# Reshaping a minibinder for a bacterial pyrophosphokinase

The starting design is a 67-residue minibinder that lays its first helix across the target, 2-amino-4-hydroxy-6-hydroxymethyldihydropteridine pyrophosphokinase, a bacterial enzyme of folate synthesis. Every structure and outcome described here is computed, and none has been measured.

Target sequence: MGRAYLSLGSNIDAGRWLAAGVAELRERFGRIDVSPVYRSAAVGFDGPDFLNLAVGLESDLGPEALNDWLHALEDRHGRVRGGDRYASRTLDVDIVLYDDLVLTGAGHLELPRGELRHAFVLKPMADIAPDLRHPVTGQTMAALWAAFPADKEPLSDEKLAL

Starting binder: MILAIAEIVDKKTKETVSVLSKEYPKGFEDMGKNKIGYEGSKLLMRNHGDNVEDYKIIPRVIDLDEQ

Predicted structure:
Amino acid sequence: MGRAYLSLGSNIDAGRWLAAGVAELRERFGRIDVSPVYRSAAVGFDGPDFLNLAVGLESDLGPEALNDWLHALEDRHGRVRGGDRYASRTLDVDIVLYDDLVLTGAGHLELPRGELRHAFVLKPMADIAPDLRHPVTGQTMAALWAAFPADKEPLSDEKLAL
Amino acid sequence: MILAIAEIVDKKTKETVSVLSKEYPKGFEDMGKNKIGYEGSKLLMRNHGDNVEDYKIIPRVIDLDEQ
Repeated sequence: MGRAYLSLGSNIDAGRWLAAGVAELRERFGRIDVSPVYRSAAVGFDGPDFLNLAVGLESDLGPEALNDWLHALEDRHGRVRGGDRYASRTLDVDIVLYDDLVLTGAGHLELPRGELRHAFVLKPMADIAPDLRHPVTGQTMAALWAAFPADKEPLSDEKLAL
Repeated sequence: MILAIAEIVDKKTKETVSVLSKEYPKGFEDMGKNKIGYEGSKLLMRNHGDNVEDYKIIPRVIDLDEQ
């Protein structure tokens, strides 16, 4: 068993797809920790707001197998009825941390995930795992958030029953 | 088929520093544009997170069935 922390996000019917993703994670892994949902403006373009949350869970899958399983989950969500294989992924699920692993290659799996240094990942992580230490810097998620210049990357709470 | 494209452009040099693209069926133009924009934002934040305001993302759609 490994301890995994995930970041979920979407900007397309995001409340629906976040709820669906959390439900599937709960079904597969049982009890999970789910953060509040946060809304933020699209970065770099004029587009829909992002909704993001974090999930903590115990995984019987190793990091690469879990990553593969999460890609399959993404493929199931956002499919248009009619079975078209071209249906886009509308739900994004990334592994942020897996135990204290550090993977730094040009591979498809980066741990800790680089987006952890940004508010839309860090704030939800600090909510569900305030005492968890970053495996490289040793700082807790709470300490990283307390030092974060929140005005630079504004978030607002989004009420969503999960 | 349509091709959704997001270009990440340096505002000062006007150079394209990254390009993302994905094909979608016709009728998915808005969905594809928003999704590729979201992926562009994540890439921008990962690669240029300290300087995101120096870049912009240009999402657009091309109809692959046109000449």

Along that helix, binder Y38 sits against target G9, N11, F50 and D92, while K42 forms salt bridges with target D92 and D94. The binder's third strand runs beside target G44 and F45. Each trial mutates the incumbent, the best design so far, and is compared with it.

## Trial 1: P25A and I57L

Binder P25 rests against target Y86, and I57 lies on target G44 and F45, with a backbone hydrogen bond to G44. The variant ranks worse. L57 keeps those contacts, but A25 only grazes Y86. Losing proline's ring and stiffness may contribute, though the mutations cannot be separated.

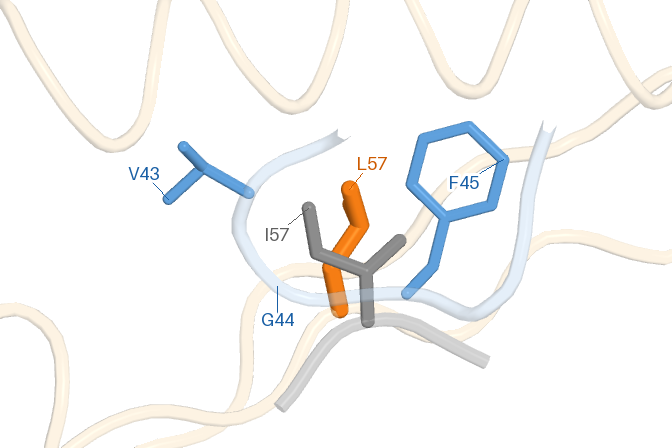
I57L beside target V43, G44 and F45, with the old side chain gray, the new one orange and the target's residues blue. In every panel, a dashed line is a polar contact in that particular model; only those that persist from model to model count as bonds in the text.

## Trial 2: G49R and I57Q

Binder G49 skims target R117 and H118, while I57 covers G44 and F45. The predicted loss is large, and the variant cannot be placed with confidence. Plausibly, arginine is unwelcome near target R117, or polar glutamine suits F45 poorly.

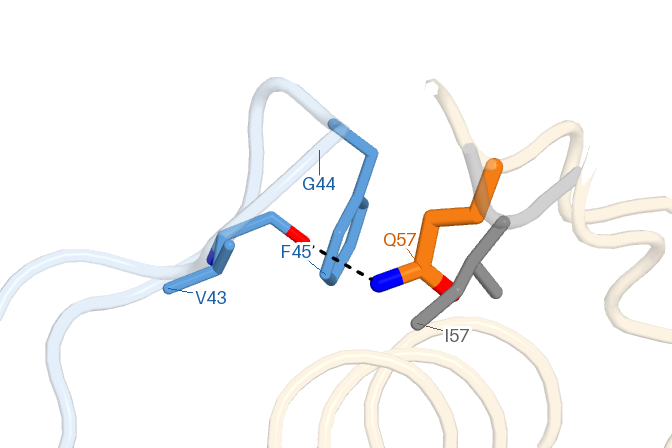
I57Q with target V43, G44 and F45.

## Trial 3: M31Y, G37A and I62V

Binder M31 touches target I12, G37 brushes target F45, and I62 has no consistent partner. This combination underperforms in silico. A37 reaches F45, but Y31 meets target G78 instead of I12, and binder N34 loses its hydrogen bond to target N11. Tyrosine may be too bulky for the spot beside I12.

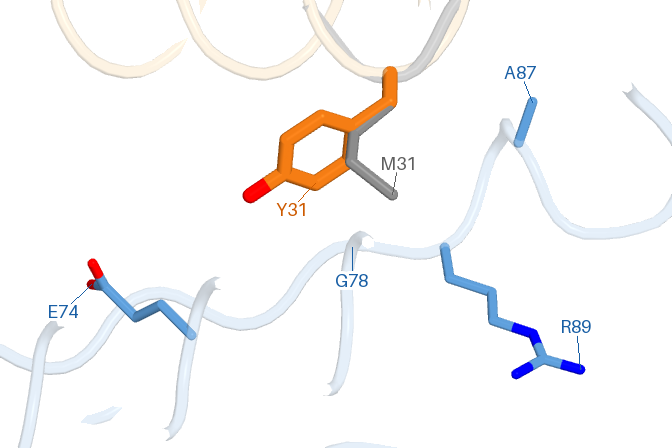
M31Y with target E74, G78, A87 and R89, the old binder overlaid on the new pose.

## Trial 4: Y24L and M45E

Binder Y24 leans on target S88, and M45 nestles among target V43, H118 and F120. The variant ranks far worse, with no reliable pose. A charged glutamate in that largely nonpolar niche is a likely liability, although Y24L could share the blame.

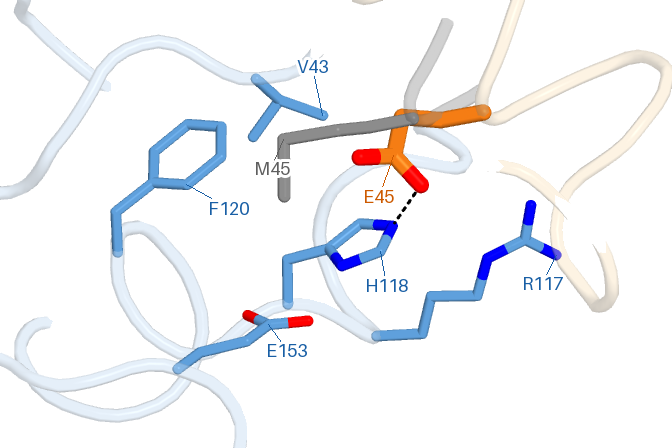
M45E with target V43, R117, H118 and F120.

## Trial 5: G37L, Y38R and R46L

Binder G37 lies near target F45, Y38 spans target G9, N11, F50 and D92, and R46 pairs with target E115. The ranking is essentially unchanged, so the incumbent stays. In a shifted pose, L37 meets F45 and R38 forms a salt bridge with D92, while the E115 pairing disappears. Gains and losses may cancel.

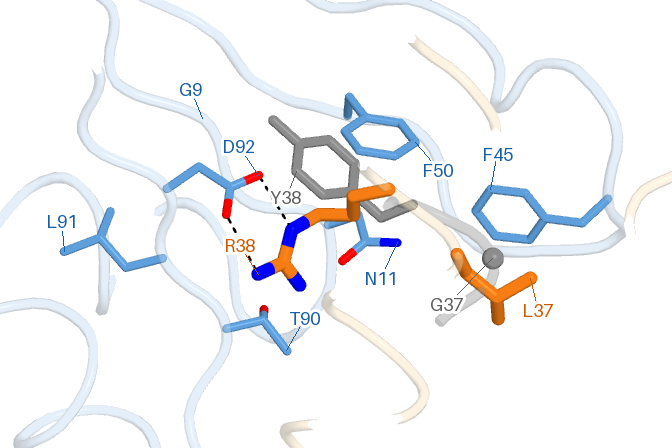
Y38R and G37L with target N11, F45, F50 and D92.

## Trial 6: M31V and D50Q

Binder M31 contacts target I12, and D50 forms a salt bridge with target R117. The modelled interaction gets much weaker. V31 hardly reaches I12, and Q50 finds no lasting partner. A shorter side chain and a missing charge could each be costly.

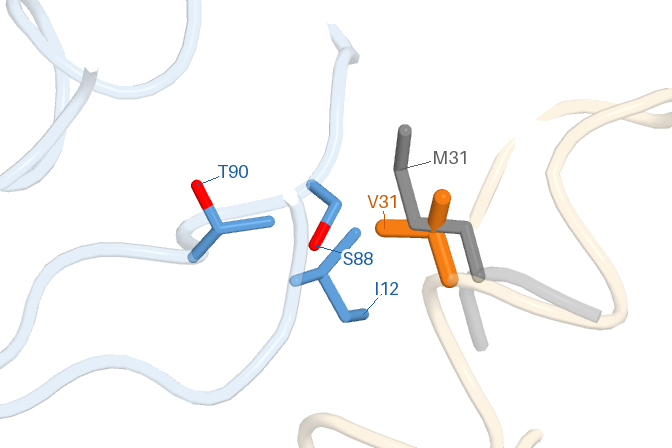
M31V with target I12, S88 and T90.

## Trial 7: N34Y and K35A

Binder N34 touches target I12 and P48 and makes a backbone hydrogen bond with N11, while K35 lies against target I12 and R89. The result is a predicted gain, and both mutations enter the incumbent. Y34 keeps asparagine's contacts and adds target G47, while A35 makes only glancing contact. The ring probably covers the loop better, and removing a positive charge beside R89 may also help.

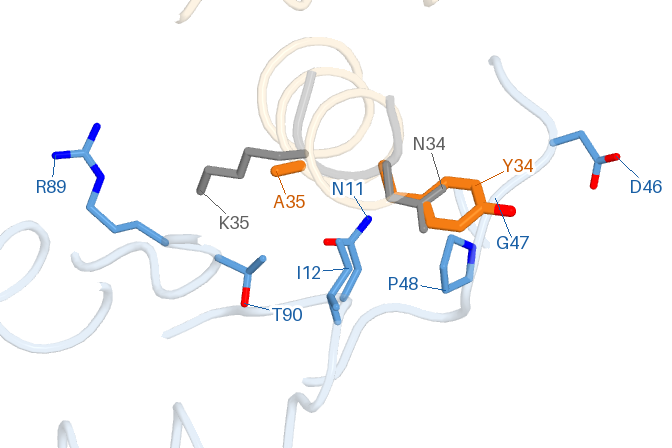
N34Y and K35A with target N11, I12, G47, P48 and R89.

## Trial 8: P25R, Y34F and Y38L

Binder P25 meets target Y86, Y34 covers target I12, G47 and P48, and Y38 lies against target F50, now also hydrogen-bonding to target N52. The variant underperforms badly in silico and has no trustworthy pose. Leucine cannot supply Y38's side-chain hydrogen bond, but that is just one possible cause.

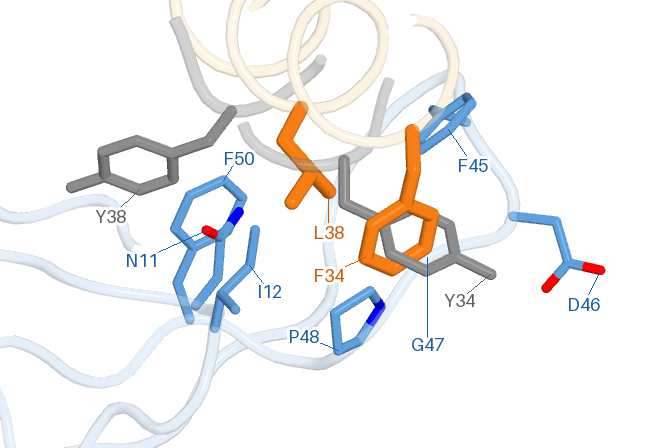
Y38L and Y34F with target N11, I12, P48 and F50.

## Trial 9: S41W and I57V

Binder S41 touches target V43 and F50 and hydrogen-bonds to the V43 backbone, and I57 sits on G44 and F45. These mutations are predicted to destabilize the complex severely. W41 keeps a bond to V43 and reaches target F45 and F120, yet binder M45 loses V43, and V57 no longer packs against G44. Tryptophan may crowd its neighbours.

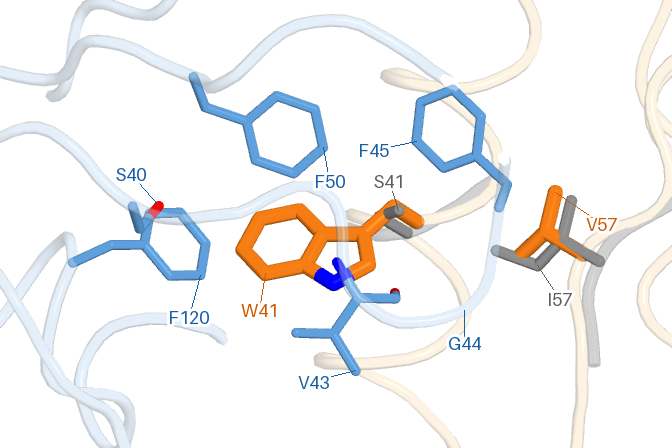
S41W and I57V with target V43, G44, F45, F50 and F120.

## Trial 10: S41D and D50N

Binder S41 donates a hydrogen bond to the target V43 backbone, and D50 pairs with target R117. A large predicted loss follows, and the pose is uncertain. Charged aspartate cannot stand in as a donor, and neutral asparagine cannot form the salt bridge, so either could be responsible.

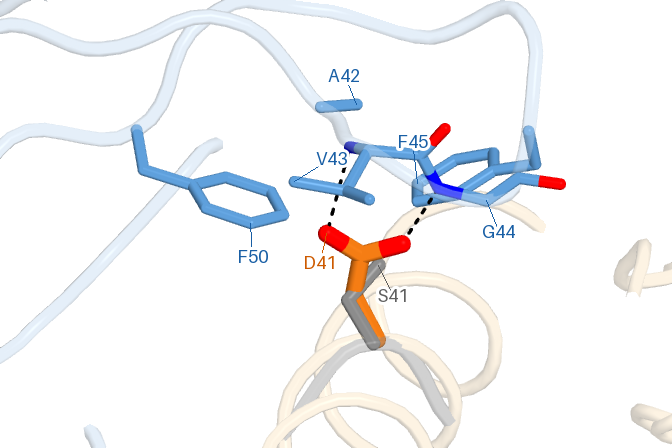
S41D with target V43, G44, F45 and F50.

## Trial 11: P25I and Y38T

Binder P25 adjoins target Y86, while Y38 reaches target G9, N11, F50, N52 and D92. The pair ranks much worse. I25 merely brushes target R85. T38 hydrogen-bonds to N11 and still touches F50 but gives up G9, N52 and D92, suggesting that threonine is too short for this site.

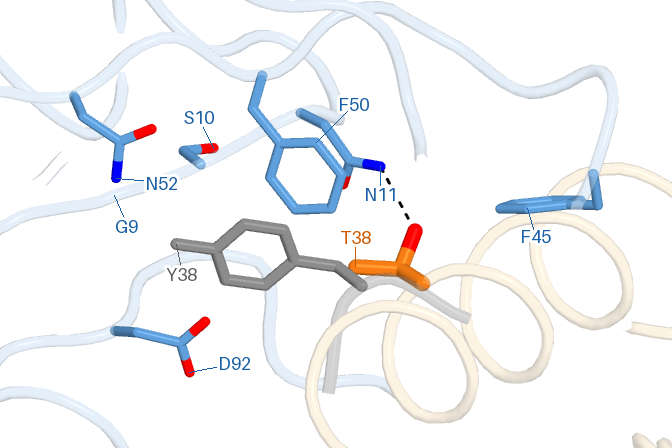
Y38T with target G9, N11, F50, N52 and D92.

## Trial 12: F28E and Y38R

Binder F28 rests on target A87, and Y38 lies by target F50 with its bond to N52. The modelled interaction gets weaker. E28 hydrogen-bonds to target S88, while R38 bonds to target N11 and the R89 backbone and pairs with D92. These polar links may not make up for the lost ring and N52 bond, and binder Y34 also slips off target G47.

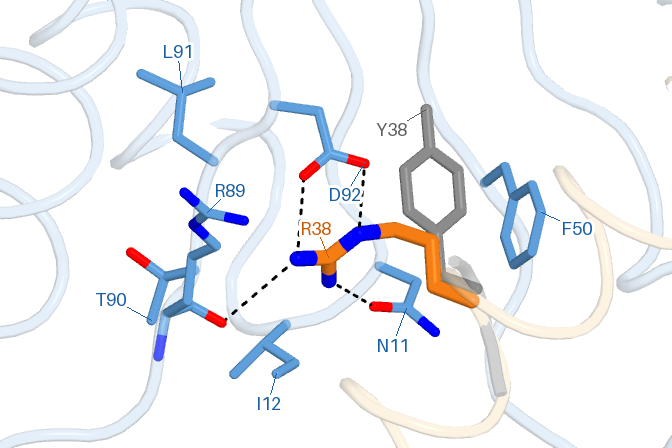
Y38R with target N11, F50, R89 and D92.

## Trial 13: F28E, E39F and G49P

Binder F28 touches target A87, E39 sits close to the like-charged target D92, and G49 skims target R117. This variant outperforms the incumbent in silico and replaces it. E28 hydrogen-bonds to the side chain and backbone of target S88, F39 lies against target T90 and D92, and P49 meets R117. Relieving repulsion at D92 is an attractive explanation, though no mutation is tested alone.

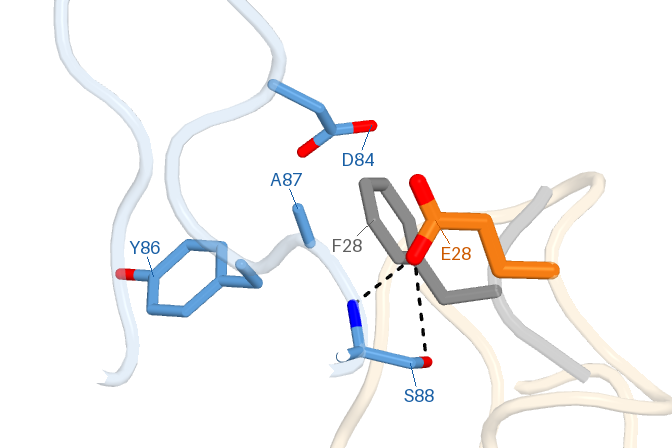
F28E with target D84, Y86, A87 and S88.

## Trial 14: K26I, F39Q and S41H

Binder K26 has no regular partner, F39 covers target T90 and D92, and S41 bonds to the target V43 backbone. The predicted loss is steep. I26 stays unengaged and Q39 hydrogen-bonds to D92, but H41 lacks the V43 bond. Binder M45 loses V43, as it does alongside W41, again suggesting crowding.

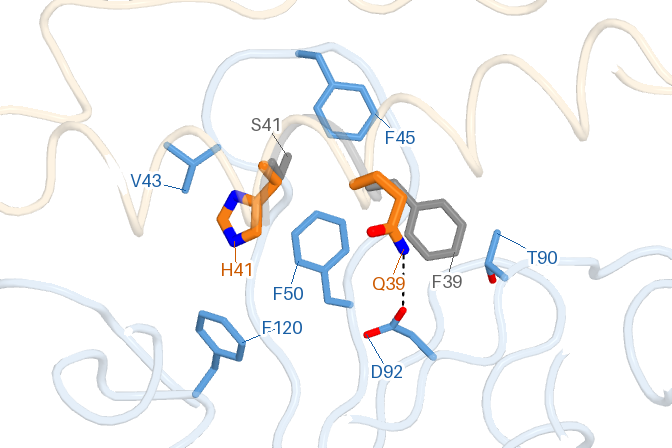
S41H and F39Q with target V43, F50, T90 and D92.

## Trial 15: Y38H and L44K

Binder Y38 fits among target G9, S10, N11, F50, T90 and D92 and bonds to N52, while L44 grazes target V43 and G44. The ranking falls sharply, and no dependable pose emerges. Histidine may lack tyrosine's reach, or lysine may sit poorly beside V43.

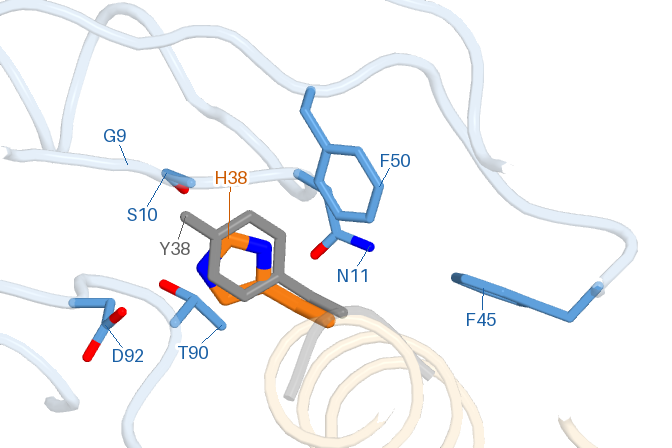
Y38H with target G9, S10, N11, F50 and D92.

## Trial 16: M31I and P59L

Binder M31 contacts target I12 and S88, and P59 touches target F45. Together the mutations are predicted to stabilize the complex, and both are carried forward. Each new residue keeps the same partners, so the contacts explain little, although binder Y34 now reaches F45 too. A snugger nonpolar fit is one possibility.

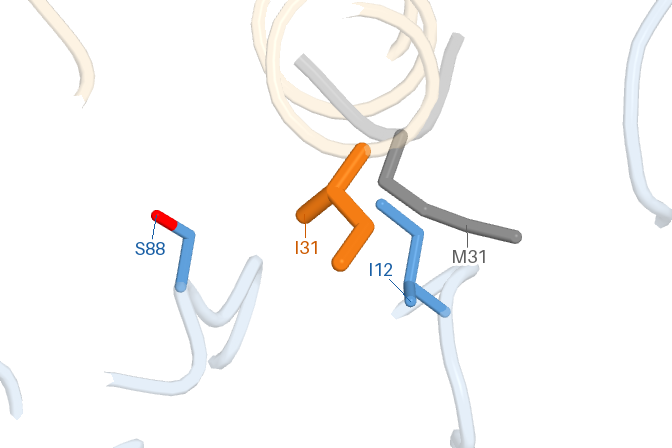
M31I with target I12 and S88.

## Trial 17: Y24L and Y38V

Binder Y24 lies against target S88, and Y38 stretches between target N11, F50, N52 and D92. The variant ranks far worse, and its placement is unreliable. Valine probably leaves much of Y38's site empty, but Y24L also appears in the large loss of trial 4.

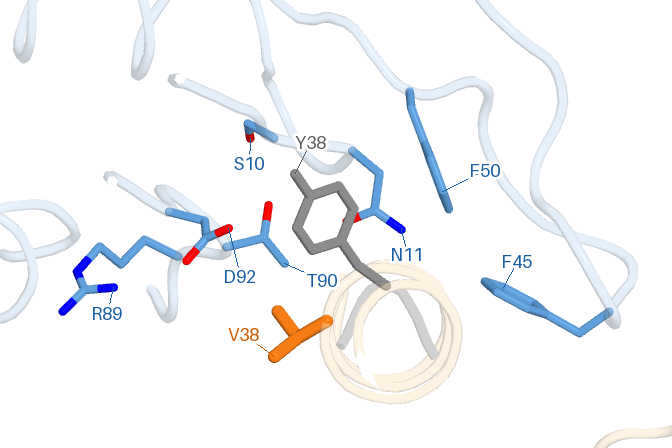
Y38V with target N11, F50 and D92, the variant overlaid on the earlier design's pose.

## Trial 18: Y34Q, S41D and K42R

Binder Y34 covers target I12, F45, G47 and P48, S41 bonds to target V43, and K42 pairs with target D92 and D94. The outcome is a heavy predicted loss, without a credible pose. Arginine preserves the charge, so the missing ring or the aspartate seems a likelier cause, though neither is isolated.

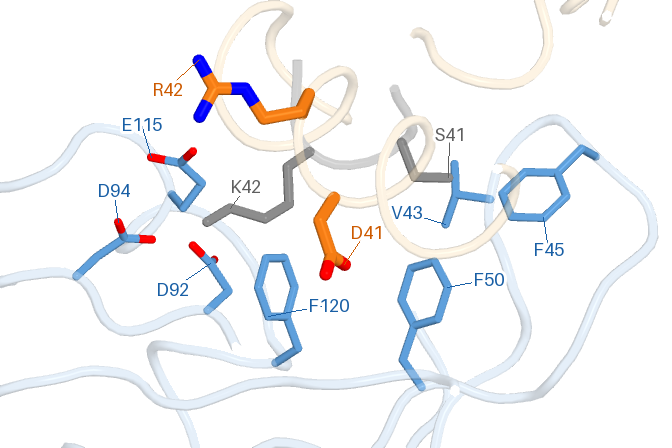
K42R and S41D with target V43, F50, D92 and D94, the variant overlaid on the earlier design's pose.

## The best design

The incumbent from trial 16 is the overall best, carrying F28E, M31I, N34Y, K35A, E39F, G49P and P59L. It ranks far better than the start, and its interface is predicted with confidence.

Final binder: MILAIAEIVDKKTKETVSVLSKEYPKGEEDIGKYAIGYFGSKLLMRNHPDNVEDYKIILRVIDLDEQ

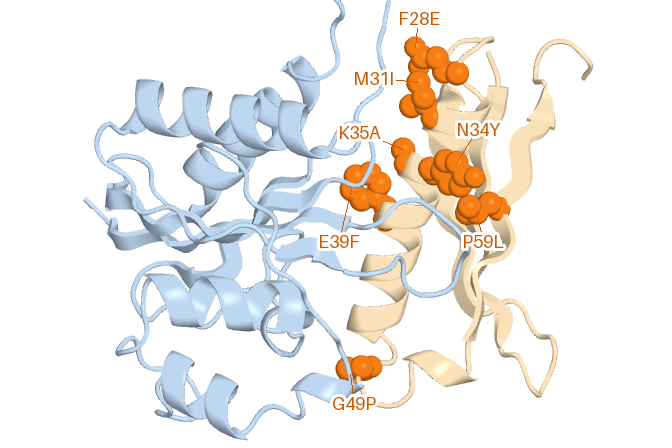
The final complex, with the target pale blue, the binder pale orange and side chains that differ from the start as orange spheres.

## What this target wants

Because mutations always come in groups, these preferences are inferences. The predictions favor a helix centred on tyrosine at binder position 38, lying against target F50 and hydrogen-bonding to N52. Every variant with a smaller residue there ranks far worse, and arginine at best breaks even. Nearby, they favor a small hydrogen-bond donor at binder 41 for the target V43 backbone, with M45 and K42 retained to meet the F120 niche and the D92 and D94 charges.

Around that core, the models prefer a ring at binder 34 over the target's P48 loop, alanine at 35 and isoleucine at 31 beside target I12, and phenylalanine at 39 against target D92. Binder I57 and L59 give target F45 nonpolar cover. At the edges, the favored design keeps Y24 and P25, offers E28 to target S88, and sets P49 and D50 against target R117.

The predictions argue against shrinking binder Y38, adding bulk at 41, placing acids at 41 or 45, or neutralizing D50.